Redesigning a nanobody against a Prevotellaceae tetratricopeptide repeat protein

The target is a tetratricopeptide repeat protein from Prevotellaceae, or possibly one domain of it: MKLFRNLFRKKERKEPEVTVAEHERPIFEGQEAATEESAQTAESSDSLLDTFNRLQQQADKSPEDTDLLLRMAEIAYQLKDYVAMQDACEKAIVVDNRLLRAYHLYAQACSAQHDTINAIAMSTKAIMLLEEQDTAYPSAAELYRLRGQQLMLVGDKAGAETDMKKMLQLDSSAARQVSGDFEAEGRD

The starting nanobody, numbered sequentially along its chain, is: QVQLQESGGGLVQAGGSLRLSCAASGRTSNIDIMGWYRQAPGKERELVATIFDNGYTVYADSVRGRFTIARDNAKNTVYLQMNSLNPEDTAVYYCNAQNVLIPGGSGPTYWGQGTQVTVSS

All structures and outcomes here are computed, and none has been measured in an experiment.

Round 1. F52I + V58N changes the binder's CDR2, where Phe52 rests against the target's Ile120 and Ala121, and Val58 against its Leu151 and Asp156. The thing to know about this pair is that it is predicted to weaken the interaction greatly. The variant has no reliable placement on the target. Losing an aromatic ring and putting a polar amide beside a leucine could each spoil hydrophobic packing, but this round cannot separate them. The starting design stays.

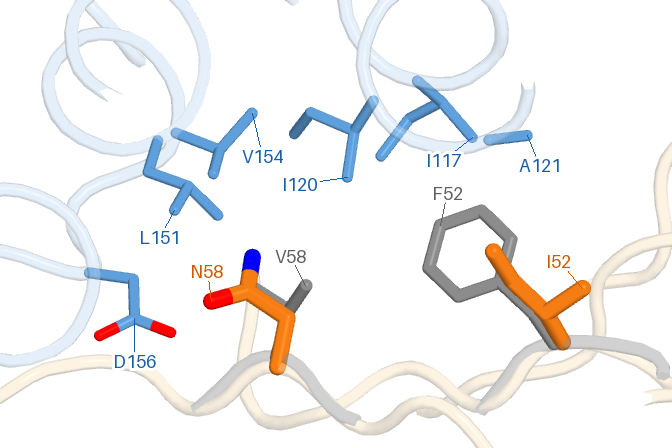
F52I + V58N laid onto the earlier pose near the target's Ile120, Ala121, Leu151 and Asp156, with old side chains gray, new ones orange and target residues blue. In every panel, a dashed line is a polar contact in that particular model; the text follows the consensus of the predictions, so the two can differ.

Round 2. Y59H + V100H replaces the binder's Tyr59 in CDR2, which makes a backbone hydrogen bond to the target's Asp156, and Val100 in CDR3, which lies against the target's Met122. The expected effect on affinity is about nil. The pose shifts, yet each histidine keeps its predecessor's contact. A backbone bond needs no particular side chain, which may explain the tolerance at 59. Neither replacement is kept.

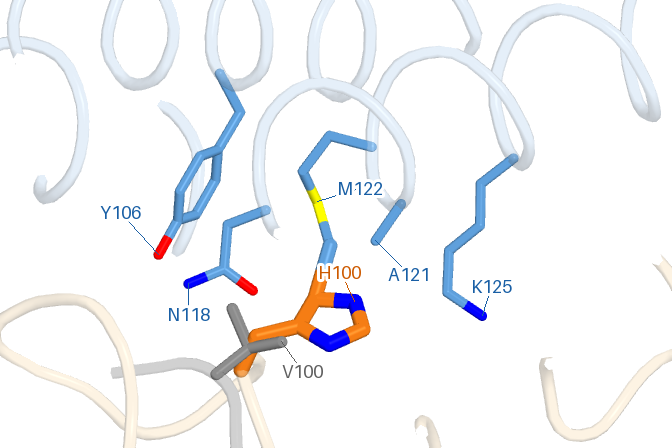
V100H near the target's Asn118, Ala121 and Met122.

Round 3. Q98R + V100T alters CDR3, where Gln98 only grazes the target's Ile117 and Asn118, and Val100 meets its Met122. For this variant, the predicted affinity improves. Arg98 forms a salt bridge with the target's Asp115 and leans on Ile117, while Thr100 makes only light contacts. The binder's Asp32 also gains a salt bridge to the target's Lys125, and its Leu101 settles against Met122. The new charge pairing is a plausible cause, though the two replacements share the result. Both go into the best design so far.

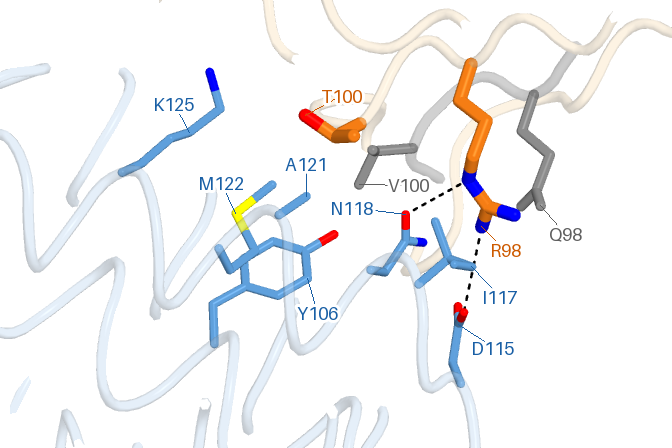
Q98R + V100T with the target's Asp115, Ile117, Asn118 and Met122.

Round 4. Y56R + T100F replaces the binder's Tyr56, which sits against the target's Thr124 and Arg147, and Thr100, which brushes Ala121, Met122 and their neighbors. The variant's modelled grip is far looser than before, and no dependable pose emerges. Arginine at 56 would face the like charge of Arg147, and phenylalanine could crowd position 100, although histidine was tolerated there earlier. Either could be responsible, and both are dropped.

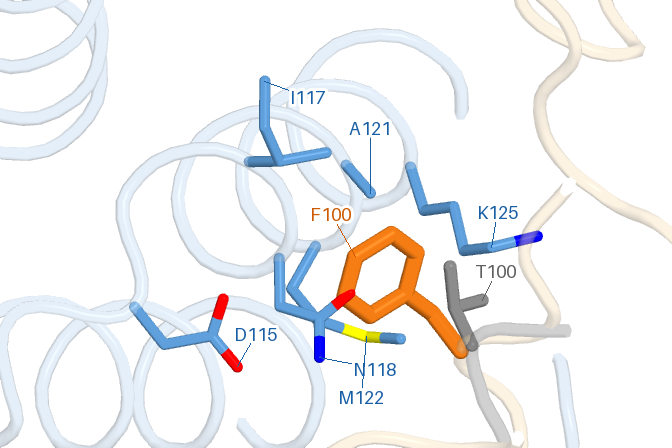
T100F laid onto the earlier pose near the target's Asn118, Ala121, Met122 and Lys125.

Round 5. R98T removes the binder arginine that pairs with the target's Asp115 and lies along Ile117. When introduced alone, it is predicted to impair binding. Thr98 just reaches the target's Ala121, and the pose shifts. The binder's Phe52, Arg64 and Leu101 lose their contacts with Ile120, Ala158 and Met122 respectively, while its framework Tyr37 and Arg45 gain others. This suggests that the long, charged side chain helps hold the whole binder in register. Arg98 stays.

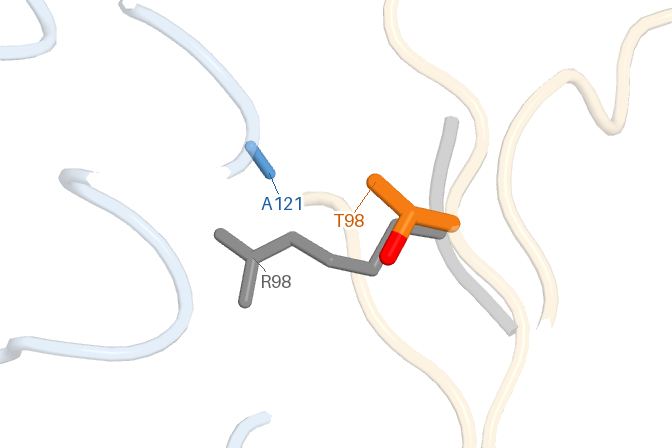
R98T near the target's Ala121, with the old binder laid onto the new pose.

Round 6. R98S + P103L again replaces the binder's partner for Asp115, along with CDR3's Pro103, which skims the target's Glu90. What matters about this pair is that it weakens the computed interaction. Neither new residue keeps a lasting contact, and a new salt bridge from the binder's Asp53 to the target's Lys125 does not make up the difference. The loss of arginine is the likely cause, given round 5, though Leu103 may contribute. Neither is kept.

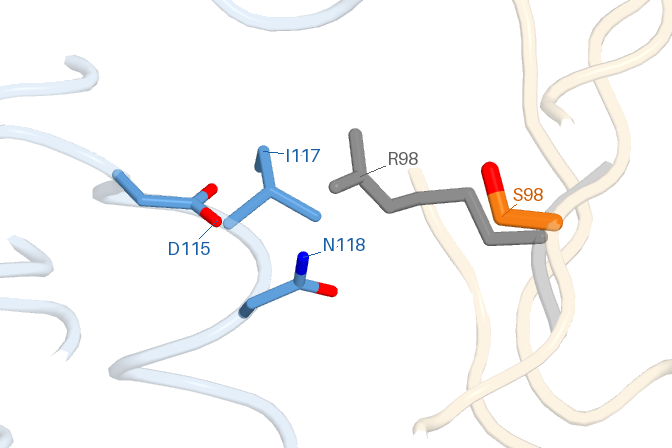
R98S near the target's Asp115, Ile117 and Asn118.

Round 7. V58L lengthens the binder side chain that sits against the target's Leu151 and Asp156. The predicted effect on affinity is severely detrimental, with no trustworthy pose for the variant. Leucine is hydrophobic too, so the site probably depends on valine's compact shape, branched close to the backbone. Val58 remains.

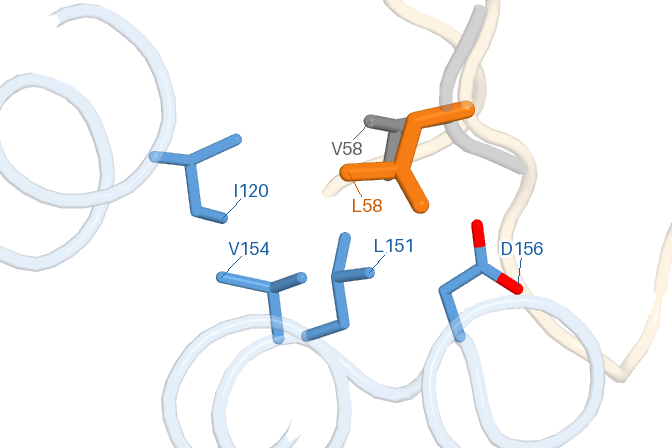
V58L laid onto the earlier pose beside the target's Leu151, Val154 and Asp156.

Round 8. F52G strips away the binder ring that covers the target's Ile120 and Ala121. For this variant, the modelled affinity declines sharply, and the complex has no convincing arrangement. Glycine would leave that hydrophobic patch of helix uncovered and could make CDR2 floppier. The replacement is discarded.

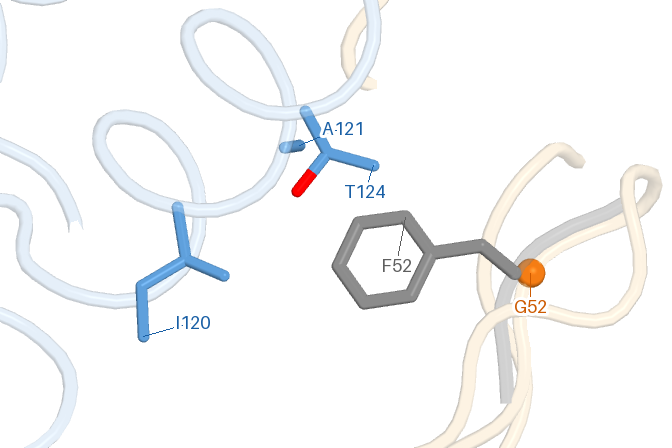
F52G laid onto the earlier pose near the target's Ile120, Ala121 and Thr124.

Round 9. F52Y adds a hydroxyl to the same binder ring, over the target's Ile120 and Ala121. The variant's predicted grip is much looser than before, and its position on the target is uncertain. An aromatic ring alone is apparently not enough: the hydroxyl may lack room, or be buried without a hydrogen-bond partner. Phe52 stays.

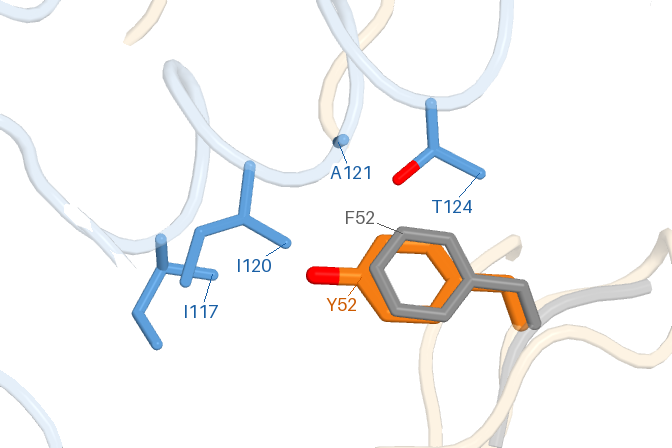
F52Y with the target's Ile117, Ile120, Ala121 and Thr124.

Round 10. R98G + G104E removes the binder's salt bridge to the target's Asp115 and replaces CDR3's Gly104, which makes a backbone hydrogen bond to the target's Glu90. Introduced together, they are expected to impair binding badly. No credible pose results. Beyond the lost arginine, Glu104 would bring negative charge toward the target's Asp87 and Glu90, which may explain a larger loss than in rounds 5 and 6. Both are set aside.

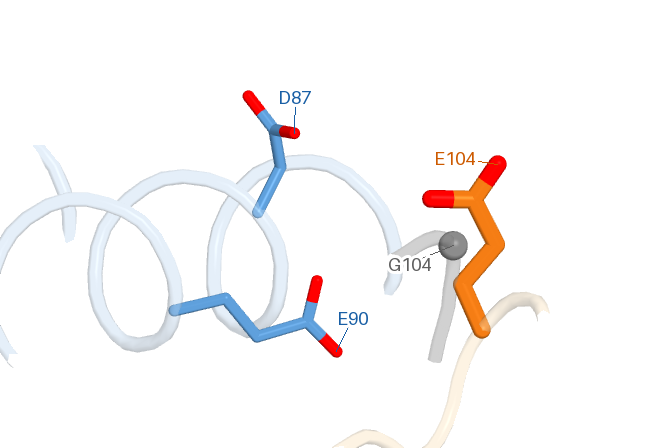
G104E laid onto the earlier pose near the target's Asp87 and Glu90.

Round 11. F52N puts a small amide in place of the binder ring lying on the target's Ile120 and Ala121. The main point about F52N is that it greatly weakens the predicted interaction, leaving no reliable pose. Asparagine is probably too short and too polar for this patch. With glycine and tyrosine also faring poorly, the site seems to need both phenylalanine's shape and its nonpolar surface, so Phe52 is retained.

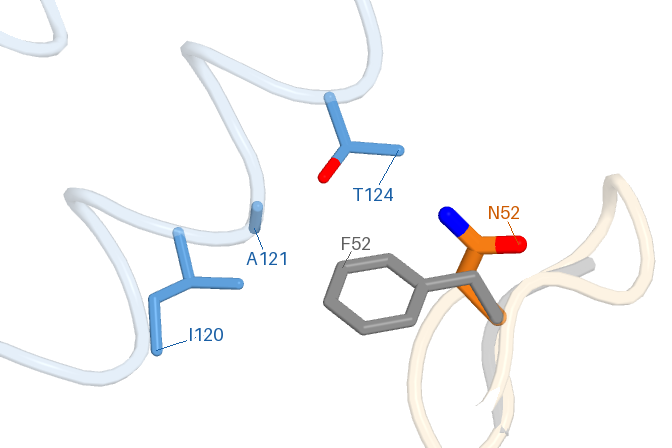
F52N laid onto the earlier pose near the target's Ile120, Ala121 and Thr124.

Round 12. I33V trims a carbon from Ile33 in the binder's CDR1, which presses against the target's Ile117. The computed effect on affinity is beneficial. Val33 touches Ile117 and Ala121 only lightly, so its contacts do not explain the gain. Perhaps the smaller side chain lets its neighbors settle more comfortably. I33V joins the best design so far.

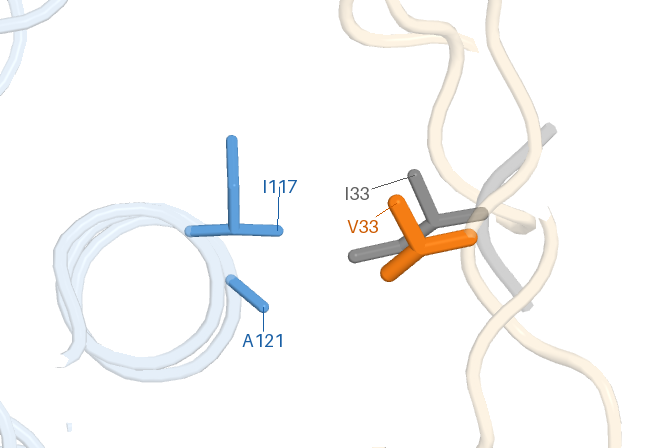
I33V beside the target's Ile117 and Ala121.

Round 13. R98M swaps in a long, uncharged side chain for the binder's Arg98, which now hydrogen-bonds to the target's Asn118 as well as meeting Asp115 and Ile117. For the R98M variant, the predicted affinity declines. Met98 rests on the target's Ala121 instead, and the pose shifts. Some contacts appear elsewhere, but the binder's Phe52 leaves Ile120, and its Asp61 and Arg64 let go of Ala158. Length without the charged tip seems insufficient, and Arg98 stays.

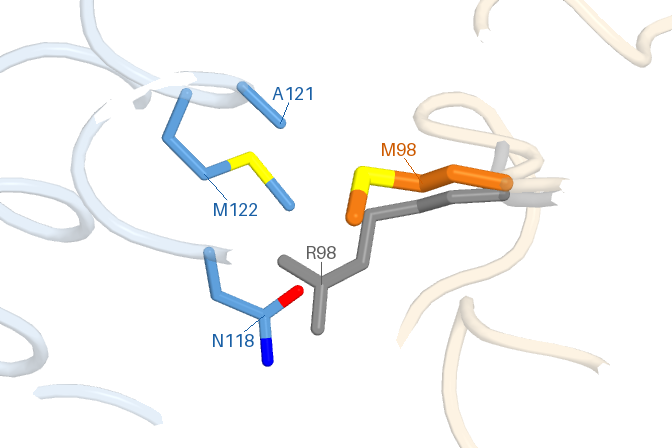
R98M near the target's Asn118, Ala121 and Met122, with the old binder laid onto the new pose.

Round 14. V58H + S106Y replaces the binder's Val58, against the target's Leu151 and Asp156, and CDR3's Ser106, which hydrogen-bonds to the target's Asp115. The variant's expected grip is far looser than before, with no well-defined pose. Histidine may be too bulky for a site that did not accept leucine, and tyrosine could crowd the region around Asp115. The two effects cannot be told apart, and neither replacement is kept.

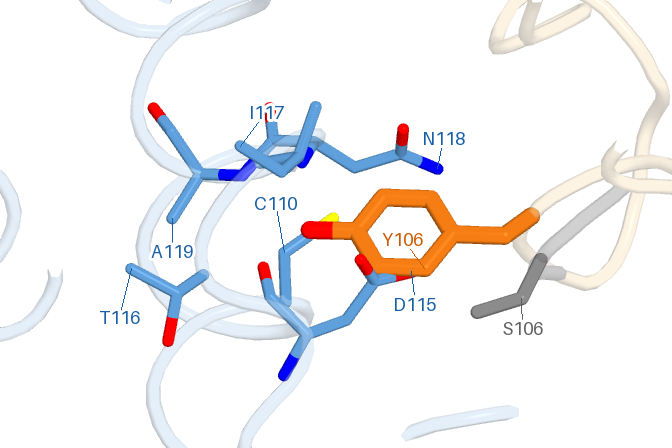
S106Y laid onto the earlier pose near the target's Asp115, Ile117 and Asn118.

Round 15. N54T + I102R changes the binder's Asn54 in CDR2, which touches the target's Met128, and Ile102 in CDR3, which grazes its Glu90 and Tyr106. When introduced into this binder, the pair improves predicted binding. Thr54 nestles against the target's Thr124, Lys125 and Met128, and Arg102 makes a backbone hydrogen bond to Glu90. Elsewhere the binder's Asp53 pairs with Lys125, its Tyr56 reaches Ile120 and its Leu101 reaches Glu90. Threonine's methyl group may improve packing, and arginine may suit the acidic surroundings even without a salt bridge, but neither is tested alone. Both are carried forward.

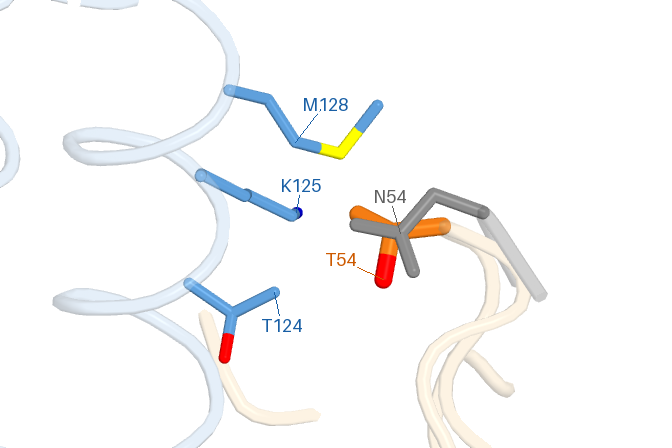
N54T with the target's Thr124, Lys125 and Met128.

Round 16. P103G + S106A replaces the binder's Pro103, in faint contact with the target's Asp87 and Glu90, and Ser106, which hydrogen-bonds to its Asp115 and Asn118. The thing to know about this pair is that it leaves the predicted interaction about the same. Gly103 gains a backbone hydrogen bond to Glu90, while Ala106 holds no persistent contact. The gain and loss may cancel, or both may matter little. The best design so far is unchanged.

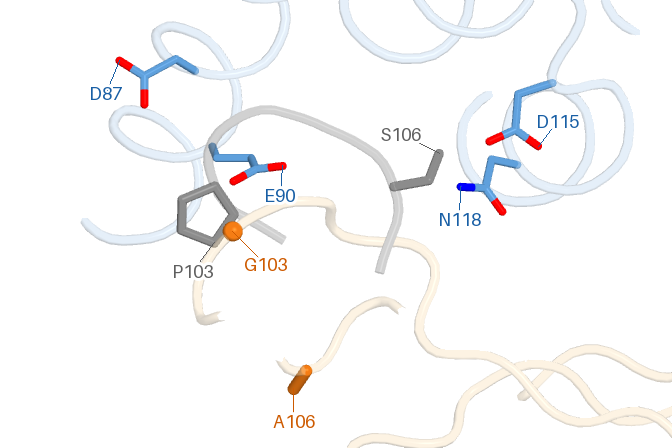
P103G + S106A with the target's Asp87, Glu90, Asp115 and Asn118.

Round 17. P103G alone replaces the binder proline beside the target's Asp87 and Glu90. Little or no effect on affinity is expected. Gly103 again bonds to Glu90 through the backbone, but the pose shifts: the binder's Arg98 loses its hydrogen bond to Asn118, Ser106 loses its bond to Asp115, and Leu101 slips off Glu90. A more flexible loop may simply trade one contact for others. Pro103 stays.

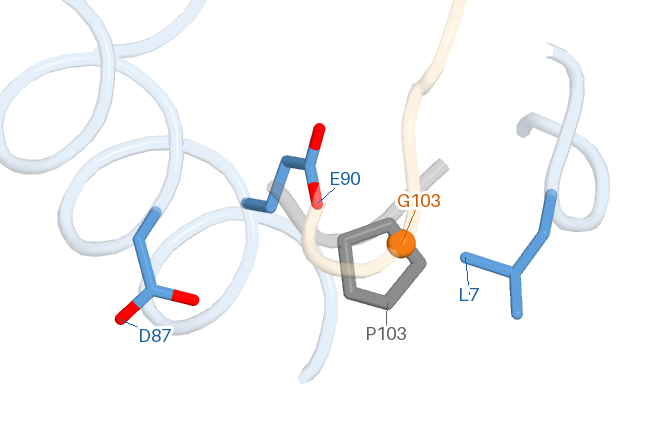
P103G near the target's Leu7, Asp87 and Glu90.

The best design overall comes from round 15 and carries I33V + N54T + Q98R + V100T + I102R. It is predicted to bind far better than the start, with a confidently modelled interface.

Its sequence is: QVQLQESGGGLVQAGGSLRLSCAASGRTSNIDVMGWYRQAPGKERELVATIFDTGYTVYADSVRGRFTIARDNAKNTVYLQMNSLNPEDTAVYYCNARNTLRPGGSGPTYWGQGTQVTVSS

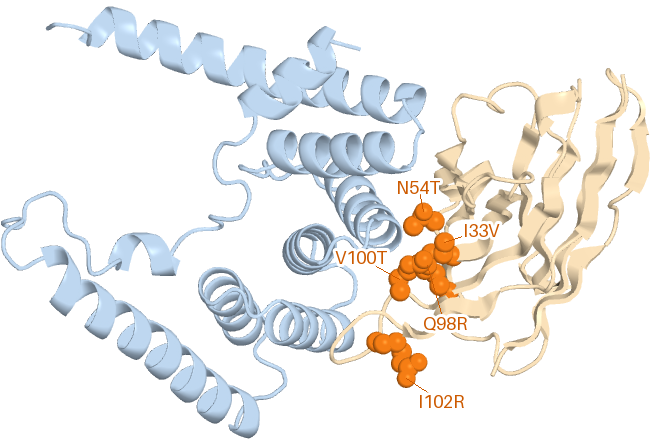
The whole final complex, with the target pale blue, the binder pale orange and the side chains that differ from the start as orange spheres.

Against this target, the predictions favor closely fitted hydrophobic side chains surrounded by complementary charges. The binder's Phe52 covers the target's Ile117, Ile120 and Ala121, and its Val58 fits against Leu151. No variant that changes either holds up, even with a conservative replacement. Arginine is preferred at binder position 98, where it pairs with the target's Asp115 and where threonine and methionine each fall short.

Around these anchors, the favored design has valine at 33, threonines at 54 and 100, and Tyr56 and Leu101 for further packing. Its Asp32 and Asp53 meet the target's Lys125, its Arg64 meets Asp156, and backbone bonds from Arg102 and Gly104 hold Glu90. Binder positions 59, 103 and 106 tolerate at least some change. The predictions argue against resizing or adding polarity at 52 and 58, and against removing the charge at 98. More tentatively, since these changes come only in pairs, they discourage positive charge facing the target's Arg147, negative charge near its Glu90, and large aromatic side chains at binder positions 100 and 106.